# Fitting a minibinder to a MarR regulator

Our starting design is a helical, 91-residue minibinder with no reliably predicted way of sitting on its target, a MarR family transcriptional regulator from Bacillota. All structures and binding outcomes here come from computation, not measurement.

Target sequence: MDVKEGNELKEFNMLYKEVDELYHRIALEIGLSDSAFFILYSIVEFGDGCLQKDIADHYFISRKTINSSIKNLESNGLIELKKGKRRDMHIYLTQAGQKFVEEKMMPVFELENGVFEEFTGEECRQLIQLTKKYVMLCREKIKETYHLSSEDL

Starting binder: GSEEVVEAGRRLARARYRRLREELADVEPSTERFFLLVAYYRYYKALFFILLRLYDEARRQLEVAERLARQYGSPSLLERAREARRIVEAQ

Computed backbone of the complex, before any changes:
């Protein structure tokens, strides 16, 4: 018996890829690689001094990829790295980095709000709730199929 | 109806955020000003989530807003964020 991707799952996967491509285009428009974009996005979300490993884990980016993007941002004068007590590296925005984020990144957050402004409140709530359900079911099915614990995912 | 009230609340929250951002544009740039702008953005985003009854999402936004308000010294924003969190916790 052939196991095929259903029409709904195929459509969802293609839409997901389209969203990824749109964010890639935003990063290009403001002059960043995807990982550099998410590093700066993360500093806005987590605050100054966040850990490199937490950004990598939060956005599911390889440590090698994030490392090269951090070096690039540092060489461009947008961030600086400082060692913490456990020799982990903390990322701080420079004054130039803060200016870049204010001028180039804050409009992205406002653009995202503008998209959701076209949705009713009920539509926003349903979209968020249904996406949460999808992630939860994916997690559950993966655990069942591969005999994994909640700690593994 | 209640949908119209929610939509009006969302527009009002966005308008208040934009006005605050314009007012902060006249303040001399600093790290404190920058992260207070981010903190206010997160606080108004939390108000959106509260209006939509998405309390887990609101709580996450308020945790960031409170941390930044405390770190960069805004007692007024900290108090506002705490008031919003009490609403979330009452649910």
């Amino acid at each position: 018996m052939d196991v095929k991707e259903g029409n709904e799952l195929k459509e969802f996967n293609m839409l997901y890829k389209e969203v990824d491509e749109l964010y890639h285009r935003i990063a290009l428009e403001i002059g960043l690689s995807d990982s550099a974009f998410f590093i700066l996005y993360s500093i806005v979300e987590f605050g100054d001094g966040c850990l490199q490993k937490d950004i990598a884990d939060h956005y599911f980016i390889s440590r090698k990829t994030i490392n090269s993007s951090i070096k690039n941002l540092e060489s461009n004068g947008l961030i600086e790295l400082k060692k913490g007590k456990r020799r982990d590296m903390h990322i701080y925005l420079t004054q130039a980095g803060q200016k870049f984020v204010e001028e180039k990144m804050m409009p992205v957050f406002e653009l995202e709000n503008g998209v959701f402004e076209e949705f009713t409140g009920e539509e926003c709530r349903q979209l968020i709730q249904l996406t949460k359900k999808y992630v939860m079911l994916c997690r559950e099915k993966i655990k069942e199929t591969y005999h994994l614990s909640s700690e593994d995912l | 109806g209640s949908e119209e009230v929610v939509e009006a609340g969302r527009r009002l929250a966005r308008a208040r955020y934009r006005r605050l951002r314009e007012e902060l544009a006249d303040v001399e740039p600093s790290t404190e000003r920058f992260f207070l702008l981010v903190a206010y953005y997160r606080y108004y985003k939390a108000l959106f989530f509260i209006l939509l009854r998405l309390y887990d999402e609101a709580r996450r936004q308020l945790e960031v807003a409170e941390r930044l308000a405390r770190q960069y010294g805004s007692p007024s924003l900290l108090e506002r964020a705490r008031e919003a969190r009490r609403i979330v916790e009452a649910q």

Each mutant is built from, and compared with, the best design so far, called the parent sequence. Residues belong to the binder unless marked as the target's.

## Helix 2 and the loop beyond it

F35 sits in helix 2, with no dependable contacts to describe. How does F35W affect binding? Very favorably, the prediction says. The binder settles into a defined position, with W35 against target V44, G47, D48 and L93 and hydrogen-bonded to that aspartate. Tryptophan's broader ring and its NH donor probably suit this partly greasy, partly polar patch. This mutant becomes the parent sequence.

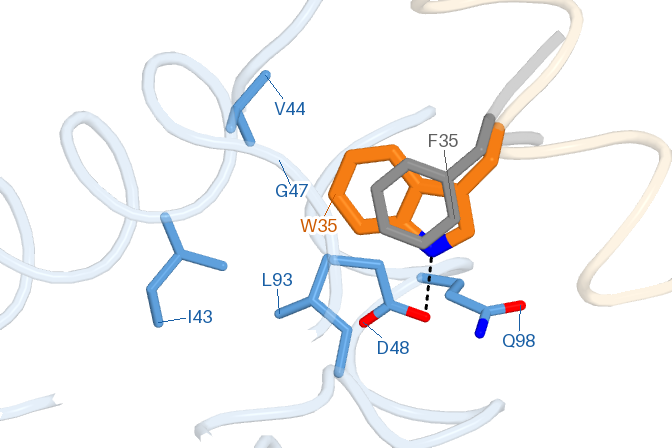
F35W beside target V44, G47, D48 and L93, with the old side chain in gray, the new one in orange and target residues in blue. Dashes in these pictures mark polar contacts in a single prediction; the text follows the consensus of the predictions, so the two can differ.

L52, at the end of helix 2, rests on target G121 and makes a backbone hydrogen bond to target R125. Is L52G worth pursuing? Not for binding, which is predicted to stay about the same. The backbone bond survives, and new packing of Y17 on target E110 and F48 on target F116 may offset the lost leucine contact. The parent sequence stays.

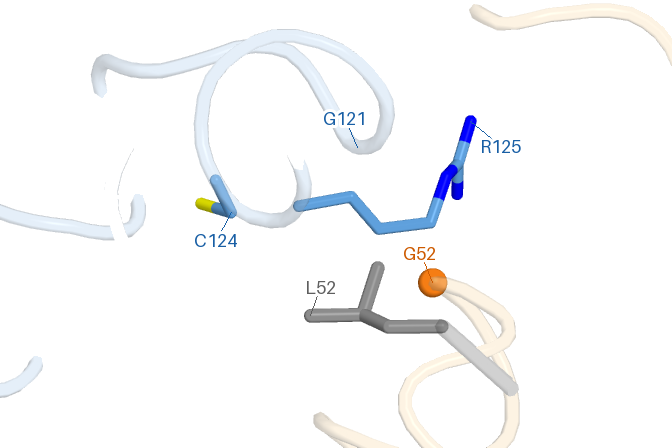
L52G near target G121, C124 and R125.

E3 grazes target T120, F34 lies against target L93, Q98 and V101, and L37 meets target E102. R53 makes a backbone hydrogen bond to the like-charged target R125. Does E3L + F34I + L37N + R53F bind more tightly? No, it is predicted to do far worse, with no reliable placement left. Losing the ring at 34 and making 37 polar may undermine helix 2's packing, but no single mutation can be blamed.

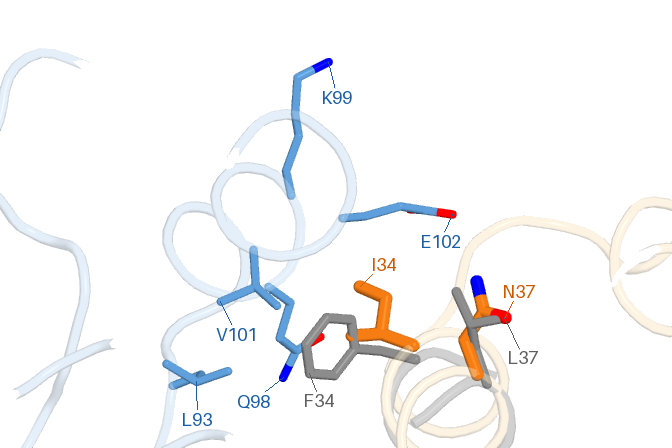
F34I and L37N with target L93, Q98, V101 and E102.

Y41 touches target F109, while L37 and L52 still meet target E102 and G121, respectively. R60, in helix 3, has no steady partner. Would I regret ordering L37V + Y41F + L52G + R60Y? No, predicted binding improves. F41 spreads across target M106, F109, E110 and N113, V37 and Y60 make only glancing contact, and G52 keeps its backbone bond. Shedding the hydroxyl may help ring 41 settle against the target's methionine and phenylalanine, though that change is not tested alone. All four mutations carry forward.

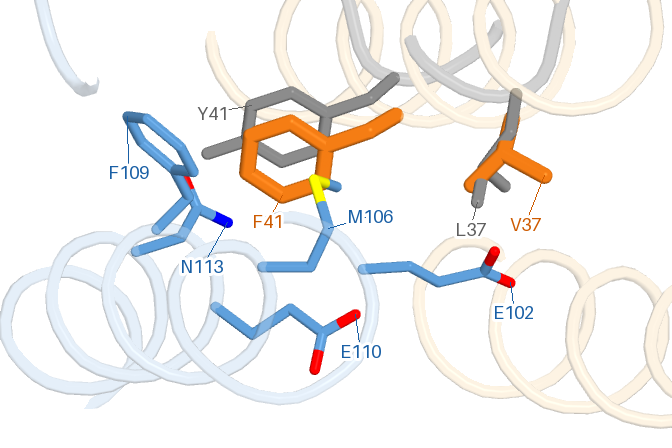
Y41F and L37V with target E102, M106, F109, E110 and N113.

Y44 has no lasting contact at this stage, while L54, in the loop, leans on target R125 and I128. What is the impact of Y44R + L54N? Strongly negative, by prediction. R44 gains salt bridges to target E110 and E117, but N54 retains only target I128, and Y17, T31 and F34 each lose some packing. The new charge pairs apparently fail to repay those losses, and the mutant is dropped.

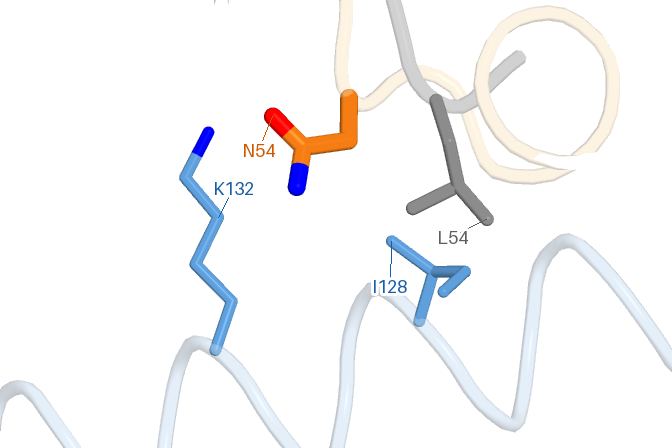
L54N near target I128 and K132, with the old binder laid onto the new pose.

## Helix 1 and its neighbors on helix 2

Neither V6 in helix 1 nor L51 in helix 2 touches the target consistently. Is V6I + L51A worth pursuing? Yes, it is predicted to bind better. I6 reaches target G121, and nearby E3 gains hydrogen bonds to the backbone of target G121 and E122. A51 still has no steady partner. The slightly longer isoleucine may help seat helix 1, although an indirect effect of A51 is possible. Both join the parent sequence.

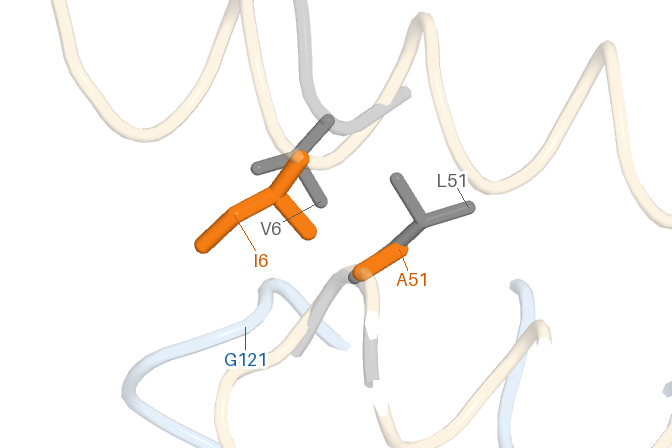
V6I and L51A, shown with target G121.

T31 touches and hydrogen-bonds to target Q98, a turn from where W35 covers target V44, G47, D48 and L93. Does T31Q + W35F bind more tightly than the parent sequence? No, its computed binding is much weaker. Q31 bonds to target D48 instead, while F35 loses its hydrogen bond and its reach to target V44 and L93. The glutamine seemingly cannot replace what the larger ring supplies.

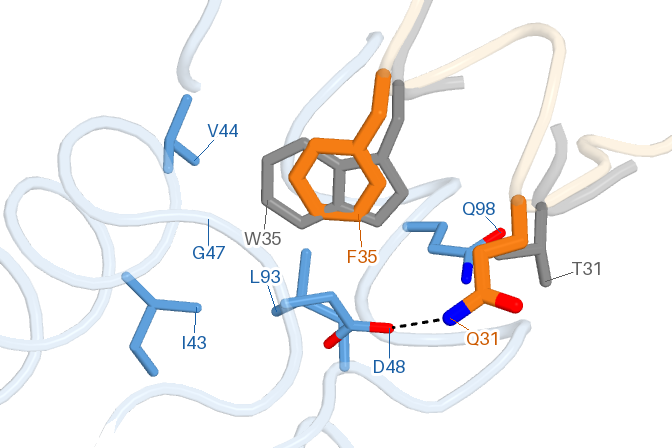
W35F and T31Q with target V44, D48, L93 and Q98.

E3 now lies against target T120 and bonds to the backbone of target G121 and E122. Would I regret ordering E3Y? Probably, as predicted binding falls sharply. Y3 finds no stable partner, and I6 loses its hold on target G121. These target residues lie at the start of a helix, where exposed backbone NH groups tend to welcome a carboxylate. A bulky, neutral ring is likely a poor substitute.

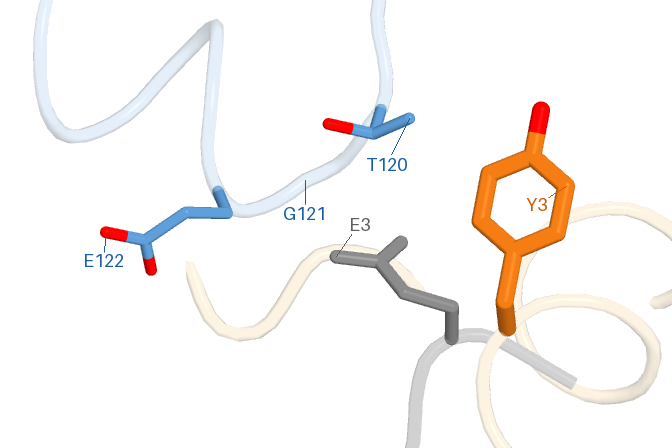
E3Y beside target T120, G121 and E122.

What about E3S, which puts a small polar residue in place of that same backbone-binding glutamate? The predicted effect is negative, though milder than with tyrosine. S3 also makes no steady contact, so bulk is unlikely to be the whole story. Glutamate's reach and charge both seem useful, and E3 stays.

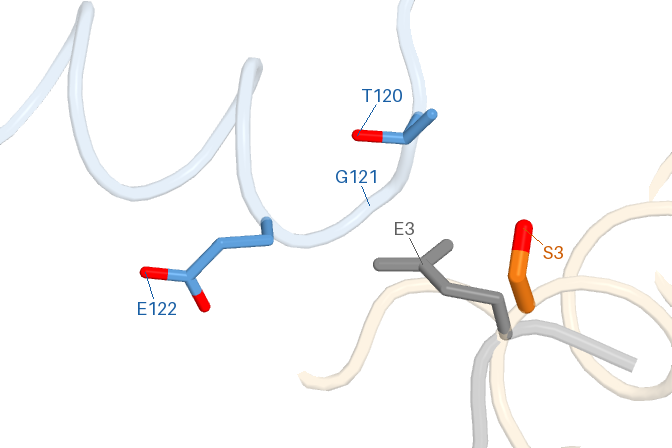
E3S beside target T120, G121 and E122.

F48, late in helix 2, nestles against target F116 and E117. Is F48R worth pursuing? No, modelled binding is far worse. R48 turns to hydrogen-bond with target N113, while E3 loses its backbone bonds and I6 its packing. The aromatic ring may both cover the target's phenylalanine and keep helix 1 positioned.

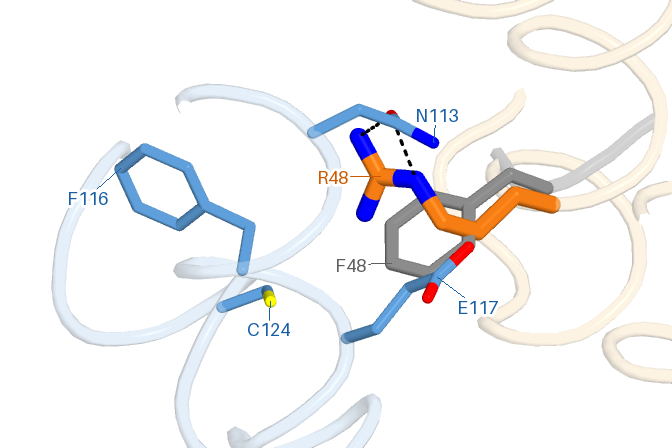
F48R among target N113, F116, E117 and C124.

## Both ends of the interface

I6 rests on target G121, and W35 fills the patch around target V44, G47, D48 and L93. Does I6Q + W35Q tighten binding? No, it is predicted to loosen it greatly. Q6 only skims target G121 and R125, and Q35 just brushes target D48. Glutamine can donate hydrogen bonds, but it probably lacks the nonpolar surface needed at one or both sites.

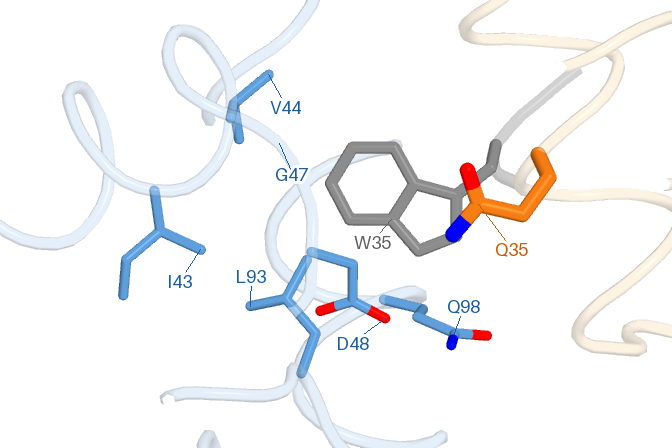
W35Q with target V44, G47, D48 and L93.

R10 bonds to the backbone of target F119, and F34 contacts target L93, Q98, V101 and E102. R21 and E57 form salt bridges with target E110 and K132, respectively. Would I regret ordering R10M + R21G + F34Y + E57S? Very likely: the prediction is far worse, and the binder has no trustworthy placement. Removing charged partners, putting glycine in a helix and adding a hydroxyl near greasy residues could each contribute.

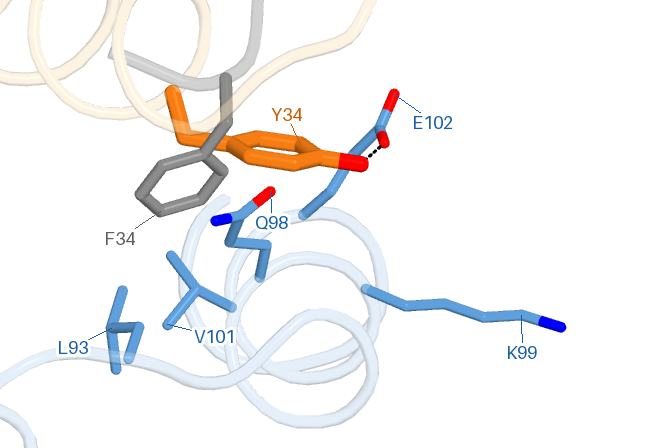
F34Y beside target L93, Q98, V101 and E102.

## Along the face of helix 2

V38 sits on target V44, Y44 now hydrogen-bonds to target N113 and E117, and L54 leans on target R125 and I128. F49 has no regular contact. How does V38E + Y44F + F49Y + L54H affect binding? Very badly, according to the prediction. The binder shifts, E38 hardly reaches target V44, and the other new side chains find no steady partners. A charge facing valine and the missing hydroxyl at 44 are plausible causes, but the shift blurs any attribution.

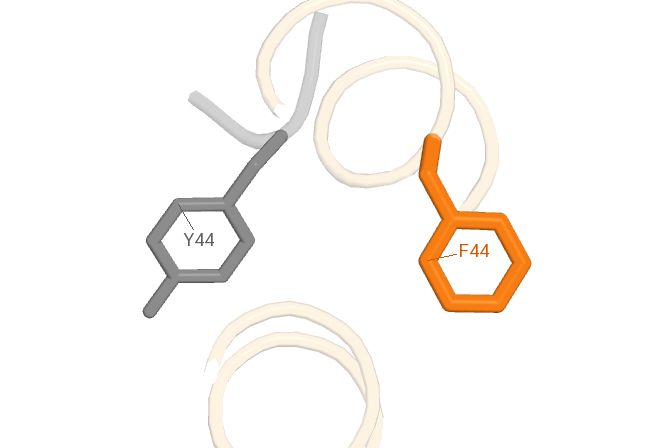
Y44F, with the old binder overlaid on the new pose.

R33 pairs with target E102, and K45 brushes target N113. R10 holds the backbone of target F119, and F48 covers target F116 and E117. Is R10L + R33E + K45L + F48Y worth pursuing? No, predicted binding is much poorer, and no dependable arrangement emerges. Stripping positive charge from a binder facing a glutamate-rich surface is a likely problem, especially the reversal at 33, though these effects are not separated.

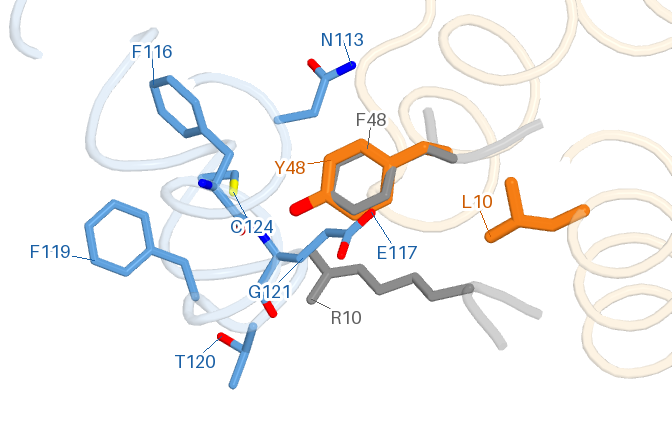
F48Y and R10L near target F116, E117 and F119.

R42 engages target E45 through a salt bridge and a bond to its backbone, and V37 now rests on target M106. R10 bonds to target F119, and Y44 to target N113 and E117. Does R10P + V37I + R42S + Y44F bind more tightly? No, far less tightly in the prediction. S42 and F44 lose their contacts, I37 merely grazes target E102, and P10 touches target E117. E3's bonds and I6's packing also disappear, possibly because proline distorts helix 1.

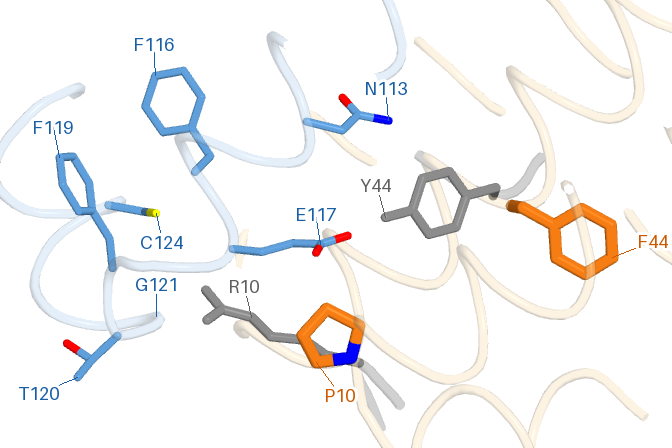
R10P and Y44F with target N113, F116, E117 and F119.

R21 pairs with target E110, W35 occupies its patch around target D48, V37 meets target M106, and Y60 skims target E45. Would I regret ordering R21M + W35F + V37L + Y60F? Probably, since computed binding drops steeply. F60 sits more fully on target E45, but M21 loses the salt bridge, F35 keeps only target D48, and L37 scarcely touches target E102. These losses likely outweigh the gain, even though most of the swaps look conservative.

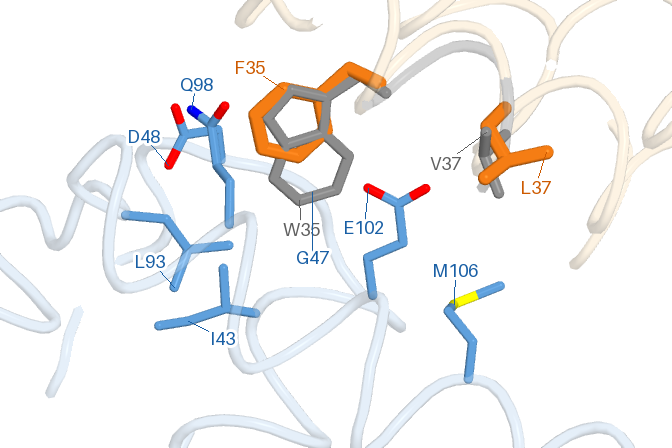
W35F and V37L with target D48, L93, E102 and M106.

What does W35F do alone, replacing the ring that spans target V44, G47, D48 and L93? Its predicted impact is strongly negative. F35 touches only target D48 and cannot hydrogen-bond to it through its ring. This reversal is enough for a large loss by itself, so the mutations that accompanied it earlier need not be harmful. Tryptophan's combination of breadth and a donor is the likely advantage.

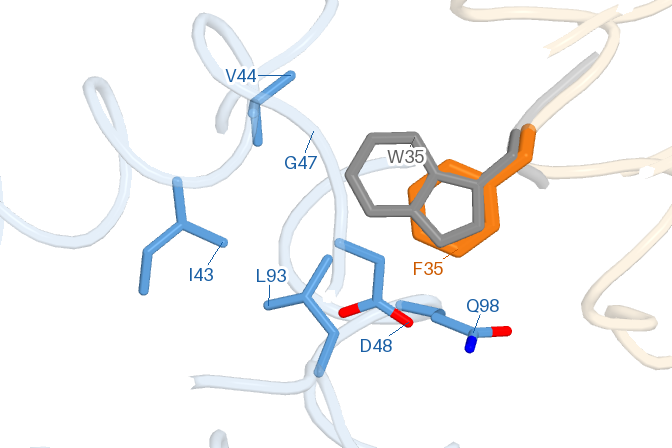
W35F among target I43, V44, G47, D48 and L93.

## The whole interface

The best design is V6I + F35W + L37V + Y41F + L51A + L52G + R60Y. It has a confidently modelled interface and is predicted to bind far better than the start.

Final binder: GSEEVIEAGRRLARARYRRLREELADVEPSTERFWLVVAYFRYYKALFFIAGRLYDEARYQLEVAERLARQYGSPSLLERAREARRIVEAQ

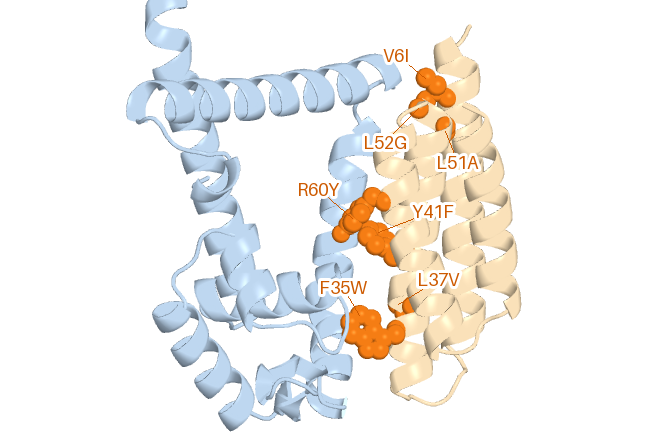
The final complex, with the target in pale blue, the binder in pale orange and side chains that differ from the start as orange spheres.

So what does this target want? The predictions most clearly favor three residues tested by single mutations: tryptophan at 35 for the patch around target V44 and D48, phenylalanine at 48 against target F116, and glutamate at 3 for the backbone of target G121 and E122.

With less certainty, because the evidence comes from combined mutations, they favor nonpolar packing from I6, F34, V37, V38, F41 and L54, and a hydroxyl-bearing ring at 44. Around these, the modelled interface pairs arginines at 14, 21, 33 and 42 with target glutamates, R10 with the backbone of target F119, and E57 with target K132.

The predictions argue against shrinking residue 35, replacing the glutamate at 3, or putting charged or strongly polar side chains at the packing positions. Stripping away the arginines and placing proline or glycine within helix 1 also look risky, as does trading established packing for new salt bridges.